The target is a bacterial glutaredoxin domain-containing protein.

Target sequence: MAEKKARTLELFYKPTCPYCHKVLAWMSDHDVENVTLYDISTDSEAADRLVKVGGKRQVPCLFIDSDPLYESDDIIAFLAELIDHPENDLAR

Starting nanobody, numbered sequentially along the chain: QVQLQESGGGLVQPGGSLRLSCAASGSIFLILEMGWYRQAPGKQREQVATIRSDGSIYYADSVKGRFTISRDNAKNTVYLQMNSLKPEDTAVYYCNAKAVSGKKILPASWGQGTQVTVSS

Co-folded model of the target and the binder:
């Protein structure tokens, strides 16, 4: 059985991005509270990190321990799995 | 934290109209959804009408055609125009908002409630 540990979850978004709103609304509907949000339209350091670490200036993007996950449907699927299996995000 | 200020409730005769307002204030935020819920004595709170940031709107079947939700984005204010009011609409009406503030999705915020009473 693989040992579980808490992940650092960071969502990069823009307020004007419809796909970002889709993810954010989904997160709000499901009470997702363990994700730190970065508005790349106002946070230039976050925008630079998205490109440097994530590889492209595209939102929404969820960093999972700094590994980028793009595409709103994939991000939602990942977060939905955490809801169904909350033990997967517990600290060890 | 988002604070919600409701207004517009009151006493009205059946067939009458009321207009509710709810203004959101607080830290810099992105509003994801705003709207209205209601709770009559002894009943569960029910969703009445909500409007999302993409403009999509929900209405409960019991209010369709009689209630209209609208939003003023510049004021972060949502309105509920309630026409053809019935005694069954008597309830405390609560404003609700879902928002992002700073680096967090906030827990849903609720207003204090405004009483709507429809009686002859």
């Amino acid at each position: 059985m693989a040992e579980k540990k808490a992940r650092t979850l960071e969502l990069f978004y823009k307020p004007t991005c419809p796909y970002c709103h889709k993810v954010l609304a989904w997160m709000s509907d499901h009470d997702v509270e363990n994700v730190t949000l970065y508005d790349i339209s106002t946070d230039s350091e976050a925008a630079d990190r998205l490109v440097k670490v994530g590889g492209k200036r595209q939102v929404p993007c969820l960093f999972i321990d700094s590994d980028p996950l793009y595409e709103s449907d994939d991000i939602i699927a990942f977060l939905a799995e955490l809801i169904d299996h909350p033990e997967n995000d517990l600290a060890r | 934290q988002v604070q919600l200020q409701e207004s517009g409730g009151g006493l009205v005769q059946p067939g009458g109209s009321l207009r509710l307002s709810c203004a959101a204030s607080g830290s810099i935020f992105l509003i994801l959804e705003m709207g209205w819920y209601r709770q009559a004595p002894g009943k569960q709170r029910e969703q009445v009408a909500t409007i999302r940031s993409d403009g999509s709107i929900y209405y409960a079947d019991s209010v369709k055609g009689r209630f209209t939700i609208s939003r003023d984005n510049a004021k972060n204010t949502v309105y509920l125009q309630m026409n053809s009011l019935k005694p069954e609409d008597t309830a405390v009406y609560y404003c609700n908002a879902k928002a992002v503030s700073g680096k967090k999705i906030l827990p849903a915020s609720w207003g204090q409630g405004t009483q709507v009473t429809v009686s002859s």

Every structure and binding outcome here is a computed prediction, not a measurement.

## Trial 1: Gly102 and Lys103

We begin in the nanobody's CDR3 loop, changing glycine 102 to leucine and lysine 103 to arginine. Gly102 has no lasting partner, while Lys103 lies along the target's Thr36, Leu37 and Tyr38, forming a backbone hydrogen bond with Leu37. Is the predicted effect on affinity positive, negative or null?

Strongly negative. The variant cannot be placed reliably on the target. Arginine keeps the charge, so added bulk or the loss of glycine's flexibility may be responsible. The starting sequence remains our working design.

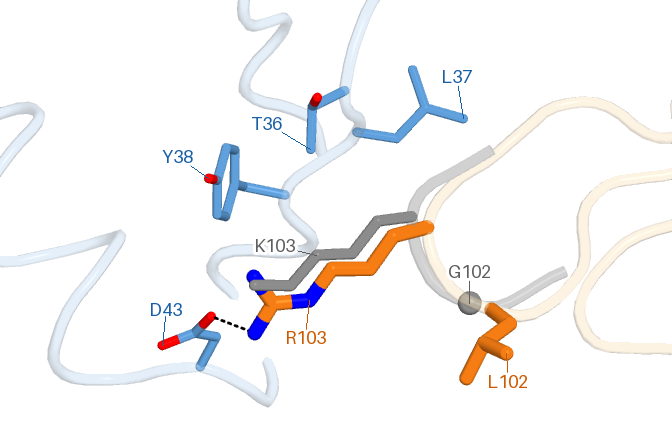
Glycine 102 to leucine and lysine 103 to arginine, with old side chains gray, new ones orange, and target residues including Thr36, Leu37 and Tyr38 blue. In every panel, a dashed line is a polar contact in that particular model; the discussion ignores those that don't recur across predictions.

## Trial 2: Ser53 and Gly102

Next come serine 53 to glutamate and glycine 102 to tyrosine. Ser53, in CDR2, hydrogen-bonds to the target's His21. Does predicted binding improve?

No, it regresses badly. Glu53 keeps the hydrogen bond and also rests against His21, while Tyr102 finds no partner. These contacts don't explain the loss.

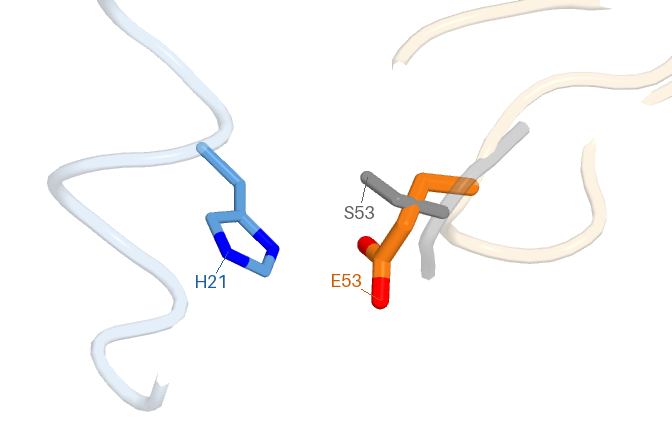
Serine 53 to glutamate, with the target's His21.

## Trial 3: Ile105 and Pro107

This trial changes isoleucine 105 to phenylalanine and proline 107 to histidine, both in CDR3. Ile105 nestles against the target's Leu24, Met27 and Ser28, whereas Pro107 makes no regular contact. Is the variant predicted to bind more strongly or more weakly?

Much more weakly, and its position on the target becomes uncertain. The aromatic ring may fit poorly against that helix, or the loop may need proline's rigidity.

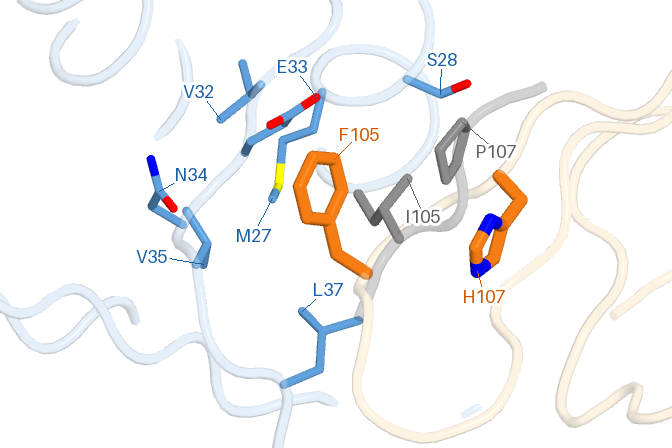
Isoleucine 105 to phenylalanine and proline 107 to histidine, near target residues including Met27, Ser28 and Leu37.

## Trial 4: Leu30 and Ser53

Now we change leucine 30 to isoleucine and serine 53 to tyrosine. Leu30, in CDR1, sits against the target's Pro15 and His21, and Ser53 hydrogen-bonds to that histidine. Is the predicted effect enhancing, neutral or detrimental?

Roughly neutral, so neither edit is kept. Ile30 retains both partners and adds the target's Tyr13. Tyr53 trades the hydrogen bond for packing against His21, Lys22 and Ala25. The binder's Leu32 also reaches Ala25, while its Lys98 leaves the target's Ser28. Gains and losses may simply cancel.

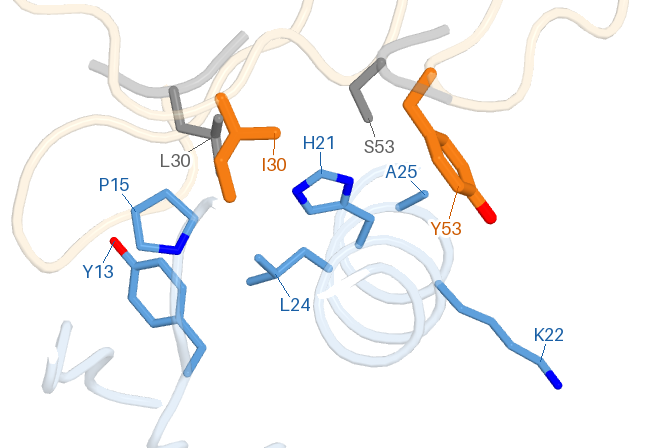
Leucine 30 to isoleucine and serine 53 to tyrosine, with target residues including Tyr13, Pro15, His21 and Ala25.

## Trial 5: Lys103 and Ile105

The edits are lysine 103 to methionine and isoleucine 105 to glutamate. Lys103 lines the target's strand at Leu37, and Ile105 covers its helix around Met27. Which way does predicted binding move?

Sharply downward, with no dependable binding arrangement. Putting a charge against a largely nonpolar patch is probably costly, though the methionine may share the blame.

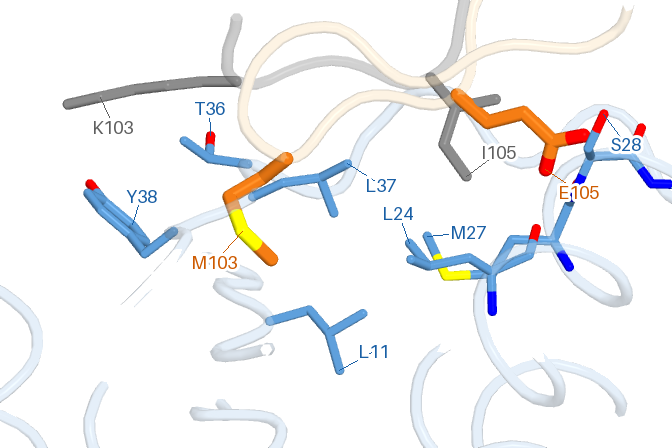
Lysine 103 to methionine and isoleucine 105 to glutamate, overlaid on the working design's pose near the target's Leu24, Met27 and Leu37.

## Trial 6: Gly102 and Pro107

Here we change glycine 102 to aspartate and proline 107 to leucine, two CDR3 residues without regular target contacts. True or false: the pair weakens predicted binding?

True, and by a lot. Neither new residue engages the target, and the binder's Ile105 loses the target's Leu24. Glycine and proline both shape backbones, so the loop may now present its contact residues less well.

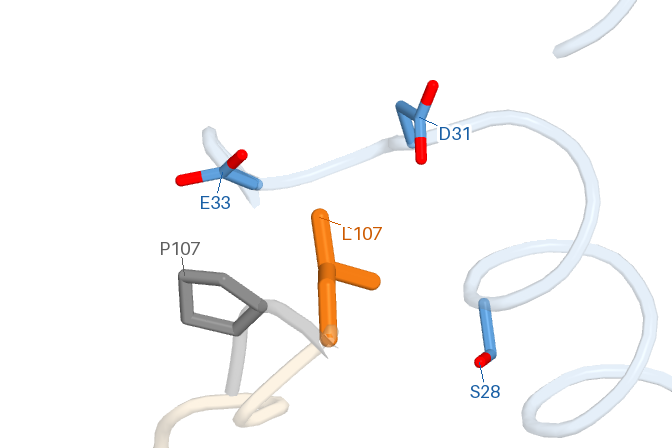
Proline 107 to leucine, with the target's Ser28, Asp31 and Glu33.

## Trial 7: Arg52 and Lys104

This pair is arginine 52 to glutamate and lysine 104 to threonine. Arg52, in CDR2, forms a salt bridge with the target's Asp29, while Lys104, in CDR3, only grazes its Leu37. How does the expected effect on affinity rate?

Heavily negative. Thr104 stays as peripheral as the lysine, but Glu52 loses the salt bridge. Replacing a positive charge with a negative one near an aspartate is the likelier cause.

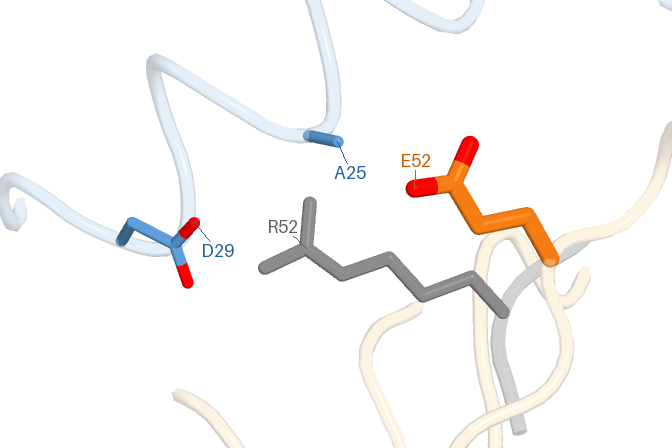
Arginine 52 to glutamate, with the target's Ala25 and Asp29.

## Trial 8: Leu30 and Arg52

Next are leucine 30 to serine and arginine 52 to lysine. Leu30 covers the target's Pro15 and His21, and Arg52 pairs with its Asp29. Is this an improvement in modelled binding?

No, it is a major regression, and the docking becomes unreliable. Serine offers little nonpolar surface, and lysine, though positive, lacks arginine's reach and forked hydrogen-bonding tip. Either could matter.

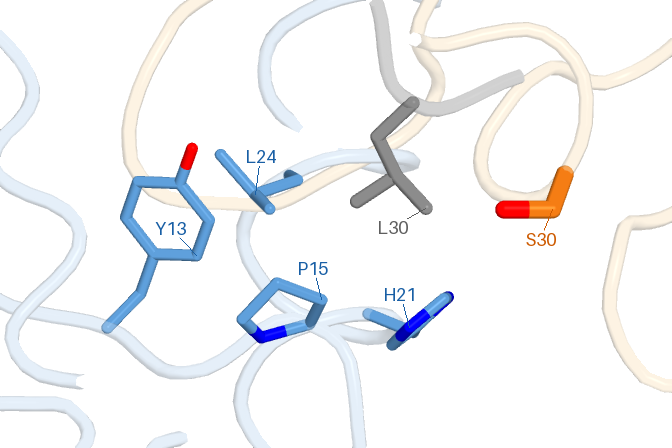
Leucine 30 to serine, overlaid on the working design's pose beside the target's Tyr13, Pro15, His21 and Leu24.

## Trial 9: Val100 and Ile105

We try valine 100 to methionine with isoleucine 105 to lysine. Both CDR3 residues touch the target's Leu24, with Val100 also meeting Leu37, and Ile105 meeting Met27 and Ser28. Should we expect a stronger or weaker binder?

A far weaker one, with no trustworthy placement. Both charges have now fared badly at 105, suggesting a nonpolar preference, although each came with another edit.

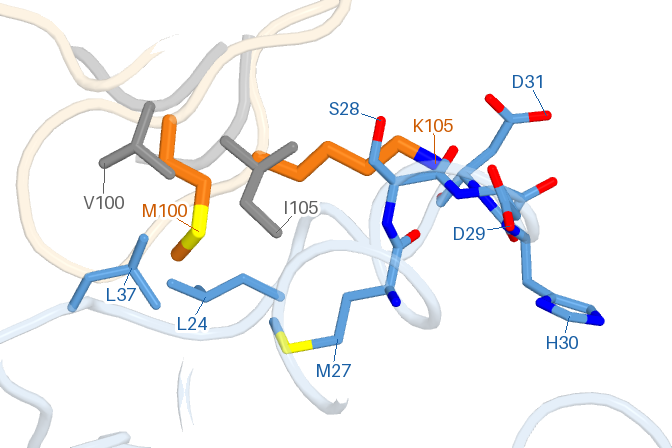
Valine 100 to methionine and isoleucine 105 to lysine, overlaid on the working design's pose near the target's Leu24, Met27 and Leu37.

## Trial 10: Leu30 and Gly102

This trial combines leucine 30 to isoleucine, at the contact with the target's Pro15 and His21, and glycine 102 to leucine, at a position with no partner. Does the prediction class this as enhancing, neutral or detrimental?

Severely detrimental, leaving the complex poorly defined. Ile30 was tolerated in trial 4, so suspicion falls on Leu102. Every variant lacking Gly102 has dropped steeply, perhaps because the loop needs a bend that glycine makes easily.

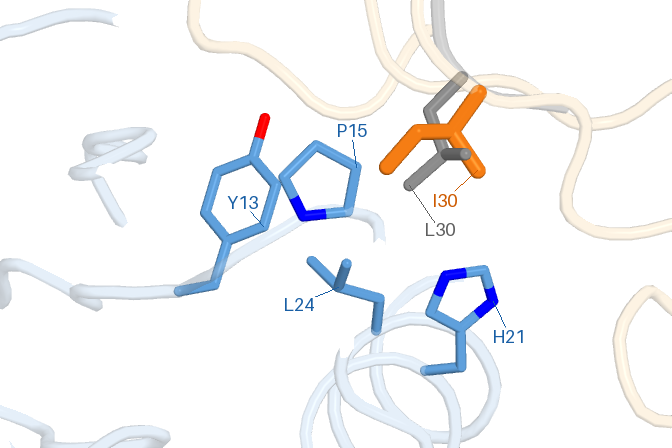
Leucine 30 to isoleucine, with the target's Tyr13, Pro15, His21 and Leu24.

## Trial 11: Leu32 and Lys98

Now come leucine 32 to serine and lysine 98 to threonine. Leu32, in CDR1, leans on the target's Leu24. Lys98, in CDR3, touches the target's Ser28 and forms a salt bridge with Asp29. Where does computed binding go?

Steeply down, and no clear binding mode emerges. The shorter side chains probably give up a hydrophobic contact and a charge pair at once.

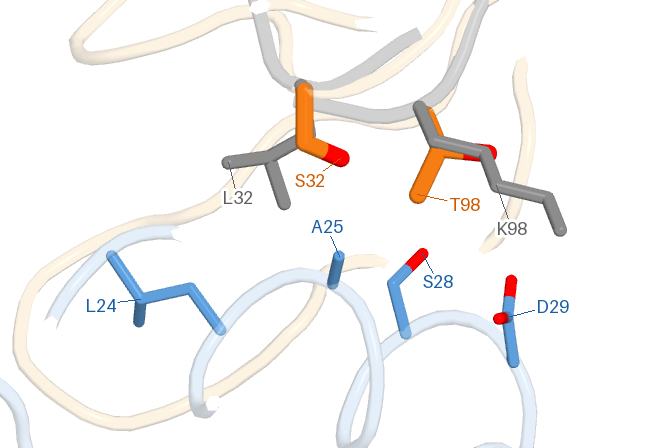
Leucine 32 to serine and lysine 98 to threonine, overlaid on the working design's pose beside the target's Leu24, Ser28 and Asp29.

## Trial 12: Ser53 and Lys103

The edits are serine 53 to asparagine and lysine 103 to isoleucine. Ser53 hydrogen-bonds to the target's His21, and Lys103 runs along its strand from Thr36 to Tyr38. True or false: predicted binding gets weaker?

True, much weaker, with the binder's placement in doubt. Position 53 accommodated tyrosine earlier, while all Lys103 replacements have unsettled the complex. Lysine's long, flexible, charged side chain may suit this strand, though it was never changed alone.

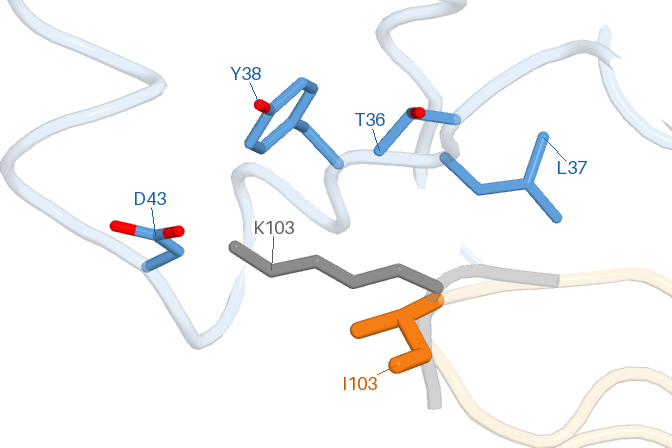
Lysine 103 to isoleucine, with target residues including Thr36, Leu37 and Tyr38.

## Trial 13: Asp54 and Ser56

In CDR2, we change aspartate 54 to leucine and serine 56 to glutamate. Neither original residue makes lasting contact with the target. Is the predicted effect on affinity positive, negative or null?

Positive, and both edits enter the working design. Leu54 settles against the target's Pro18 and His21, while Glu56 stays unengaged and the binder's Lys98 eases away from the target's Ser28. Leucine covering those two rings plausibly drives the gain, though its contribution isn't isolated.

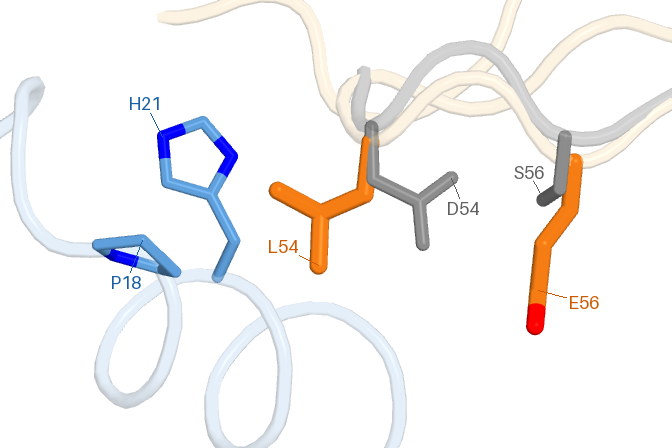
Aspartate 54 to leucine and serine 56 to glutamate, with the target's Pro18 and His21.

## Trial 14: Arg52 and Ile105

On this new background, we change arginine 52 to isoleucine and isoleucine 105 to leucine. Arg52 pairs with the target's Asp29, and Ile105 contacts its Leu24, Met27 and Ser28. Does predicted binding improve?

No, it falls a long way. Ile52 has no partner, and Leu105 keeps Met27 and Ser28 but loses Leu24. The binder's Lys98 returns to Ser28, apparently too little to offset the missing salt bridge and packing.

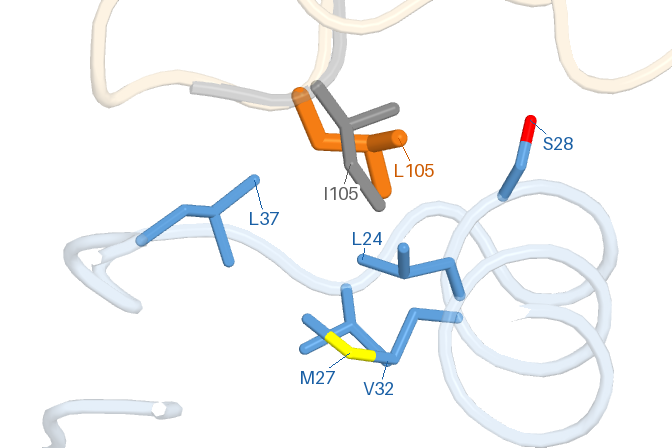
Isoleucine 105 to leucine, with target residues including Leu24, Met27 and Ser28.

## Trial 15: Phe29 and Lys104

Next are phenylalanine 29 to asparagine and lysine 104 to alanine. Phe29, in CDR1, has no regular partner, and Lys104 just brushes the target's Leu37. Is the variant expected to bind more strongly or more weakly than the working design?

More strongly, so both edits are carried forward. Asn29 hydrogen-bonds to the target's Asp39, while Ala104 remains marginal. An amide is a good donor for a carboxylate, making this a plausible source of the gain, although the alanine may help too.

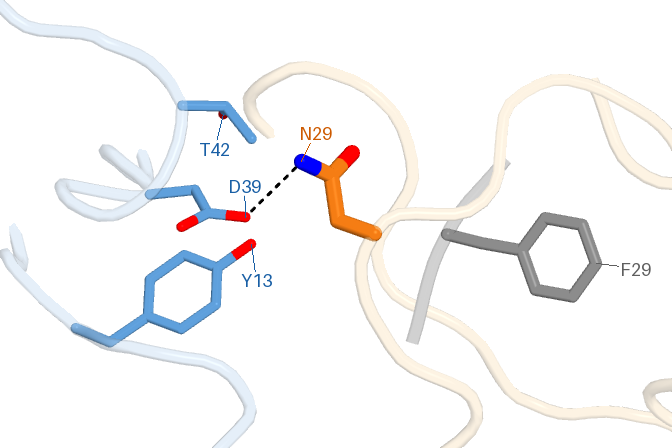
Phenylalanine 29 to asparagine, with the target's Tyr13, Asp39 and Thr42.

## Trial 16: Leu30 and Lys98

This trial changes leucine 30 to phenylalanine and lysine 98 to histidine. Leu30 rests on the target's Pro15 and His21, and Lys98 now only skims its Ser28. Is the modelled effect enhancing, neutral or detrimental?

Detrimental. Phe30 adds the target's Leu24, as does the binder's Ile105, and His98 hydrogen-bonds to Ser28. However, the binder's Asn29 loses its bond to Asp39, Ser53 loses packing against His21, and Val100 leaves Leu24. The new rings may nudge their neighbours out of place.

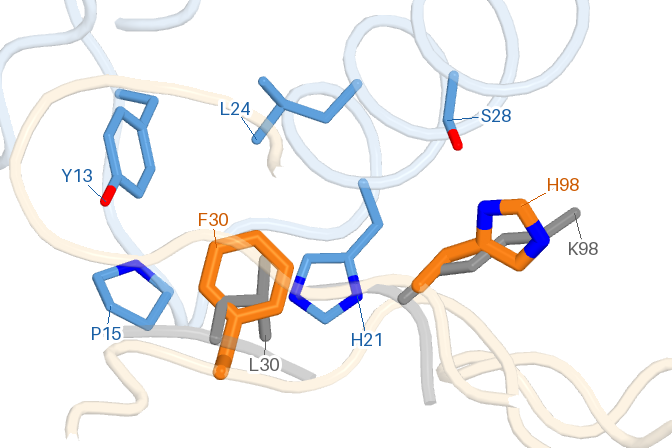
Leucine 30 to phenylalanine and lysine 98 to histidine, with target residues including Pro15, His21, Leu24 and Ser28.

## Trial 17: Arg52 and Leu54

We try arginine 52 to tyrosine with leucine 54 to phenylalanine. Arg52 supplies the salt bridge to the target's Asp29, and Leu54 covers its Pro18 and His21. Which direction does predicted binding take?

Far downward. Tyr52 makes no lasting contact, and Phe54 manages only a glancing one with His21. The binder's Glu33 also ends up near the target's Asp29, probably adding repulsion to the lost contacts.

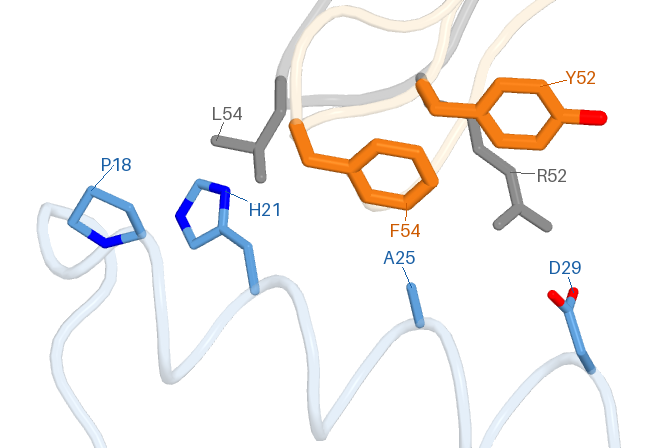
Arginine 52 to tyrosine and leucine 54 to phenylalanine, with the target's Pro18, His21, Ala25 and Asp29.

## Trial 18: Ser53 and Val100

Here the edits are serine 53 to threonine and valine 100 to alanine. Ser53 rests against and hydrogen-bonds to the target's His21, while Val100 touches its Leu24 and Leu37. True or false: the computed affinity weakens?

True. Thr53 preserves both interactions, and the binder's Leu54 gains the target's Lys22, but Ala100 only grazes Tyr13 and Leu37. Alanine is probably too small to bridge the two target leucines.

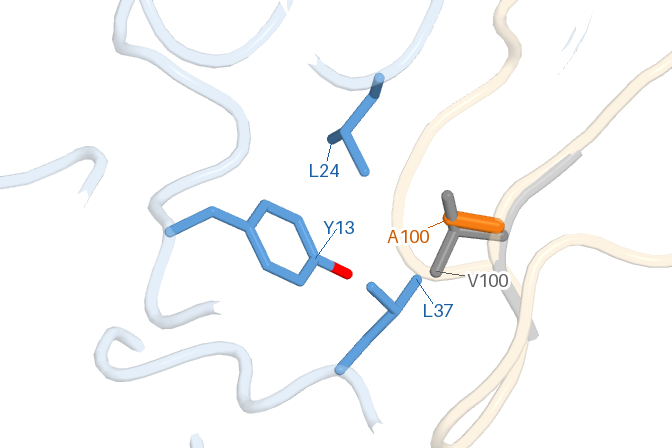
Valine 100 to alanine, with the target's Tyr13, Leu24 and Leu37.

## Trial 19: Arg52 and Ile105

This pair is arginine 52 to proline and isoleucine 105 to leucine. Arg52 holds the target's Asp29, and Ile105 currently contacts its Met27 and Ser28. Is the predicted effect positive, negative or null?

Negative, and the working design stands. Leu105 keeps both contacts, but Pro52 has none. The binder's Asn29 loses its bond to the target's Asp39, and Ser53 loses packing against His21. The binder's Lys98 takes up a salt bridge with Asp29, which may cushion the loss of arginine.

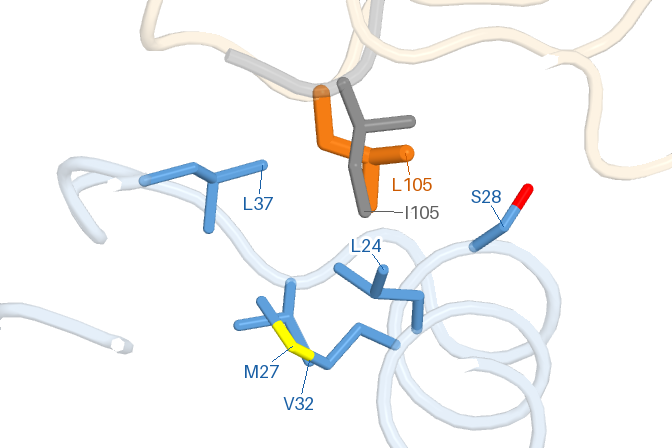
Isoleucine 105 to leucine, near target residues including Met27, Ser28 and Leu37.

## What this target wants

The best design comes from trial 15 and carries four edits: phenylalanine 29 to asparagine, aspartate 54 to leucine, serine 56 to glutamate and lysine 104 to alanine. It is predicted to bind far better than the start, with a confidently modelled interface.

Final sequence: QVQLQESGGGLVQPGGSLRLSCAASGSINLILEMGWYRQAPGKQREQVATIRSLGEIYYADSVKGRFTISRDNAKNTVYLQMNSLKPEDTAVYYCNAKAVSGKAILPASWGQGTQVTVSS

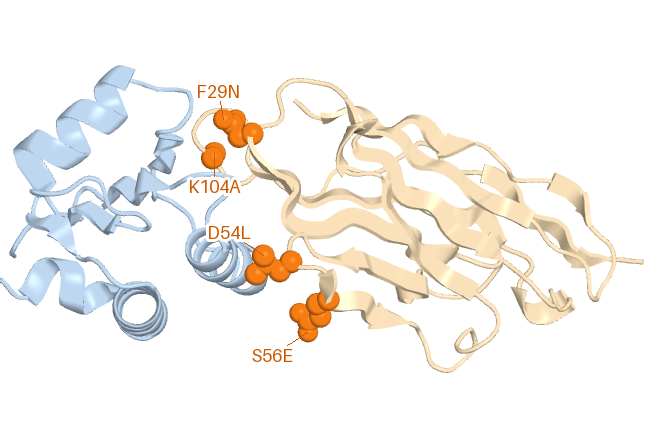
The final complex, with the target pale blue, the binder pale orange, and side chains that differ from the start as orange spheres.

The predictions favor aliphatic side chains over the target's helix and neighbouring surface: the binder's Leu30 on Pro15 and His21, Leu54 on Pro18 and His21, Leu32 on Leu24, Val100 across Leu24 and Leu37, and Ile105 on Met27 and Ser28. They also favor specific polar partners: the binder's Arg52 for Asp29, Asn29 for Asp39, and Lys103 along the strand at Leu37. Ser53 suits the target's His21, though that position appears more forgiving.

Because edits always came in pairs, individual preferences remain inferences. Still, the predictions argue against replacing the binder's Arg52 or Lys103, putting charge at 105, shrinking the nonpolar contacts at 30, 32 and 100, or swapping in phenylalanine at 30, 54 and 105. They also favor keeping Gly102 and Pro107, which may support the interface by shaping CDR3.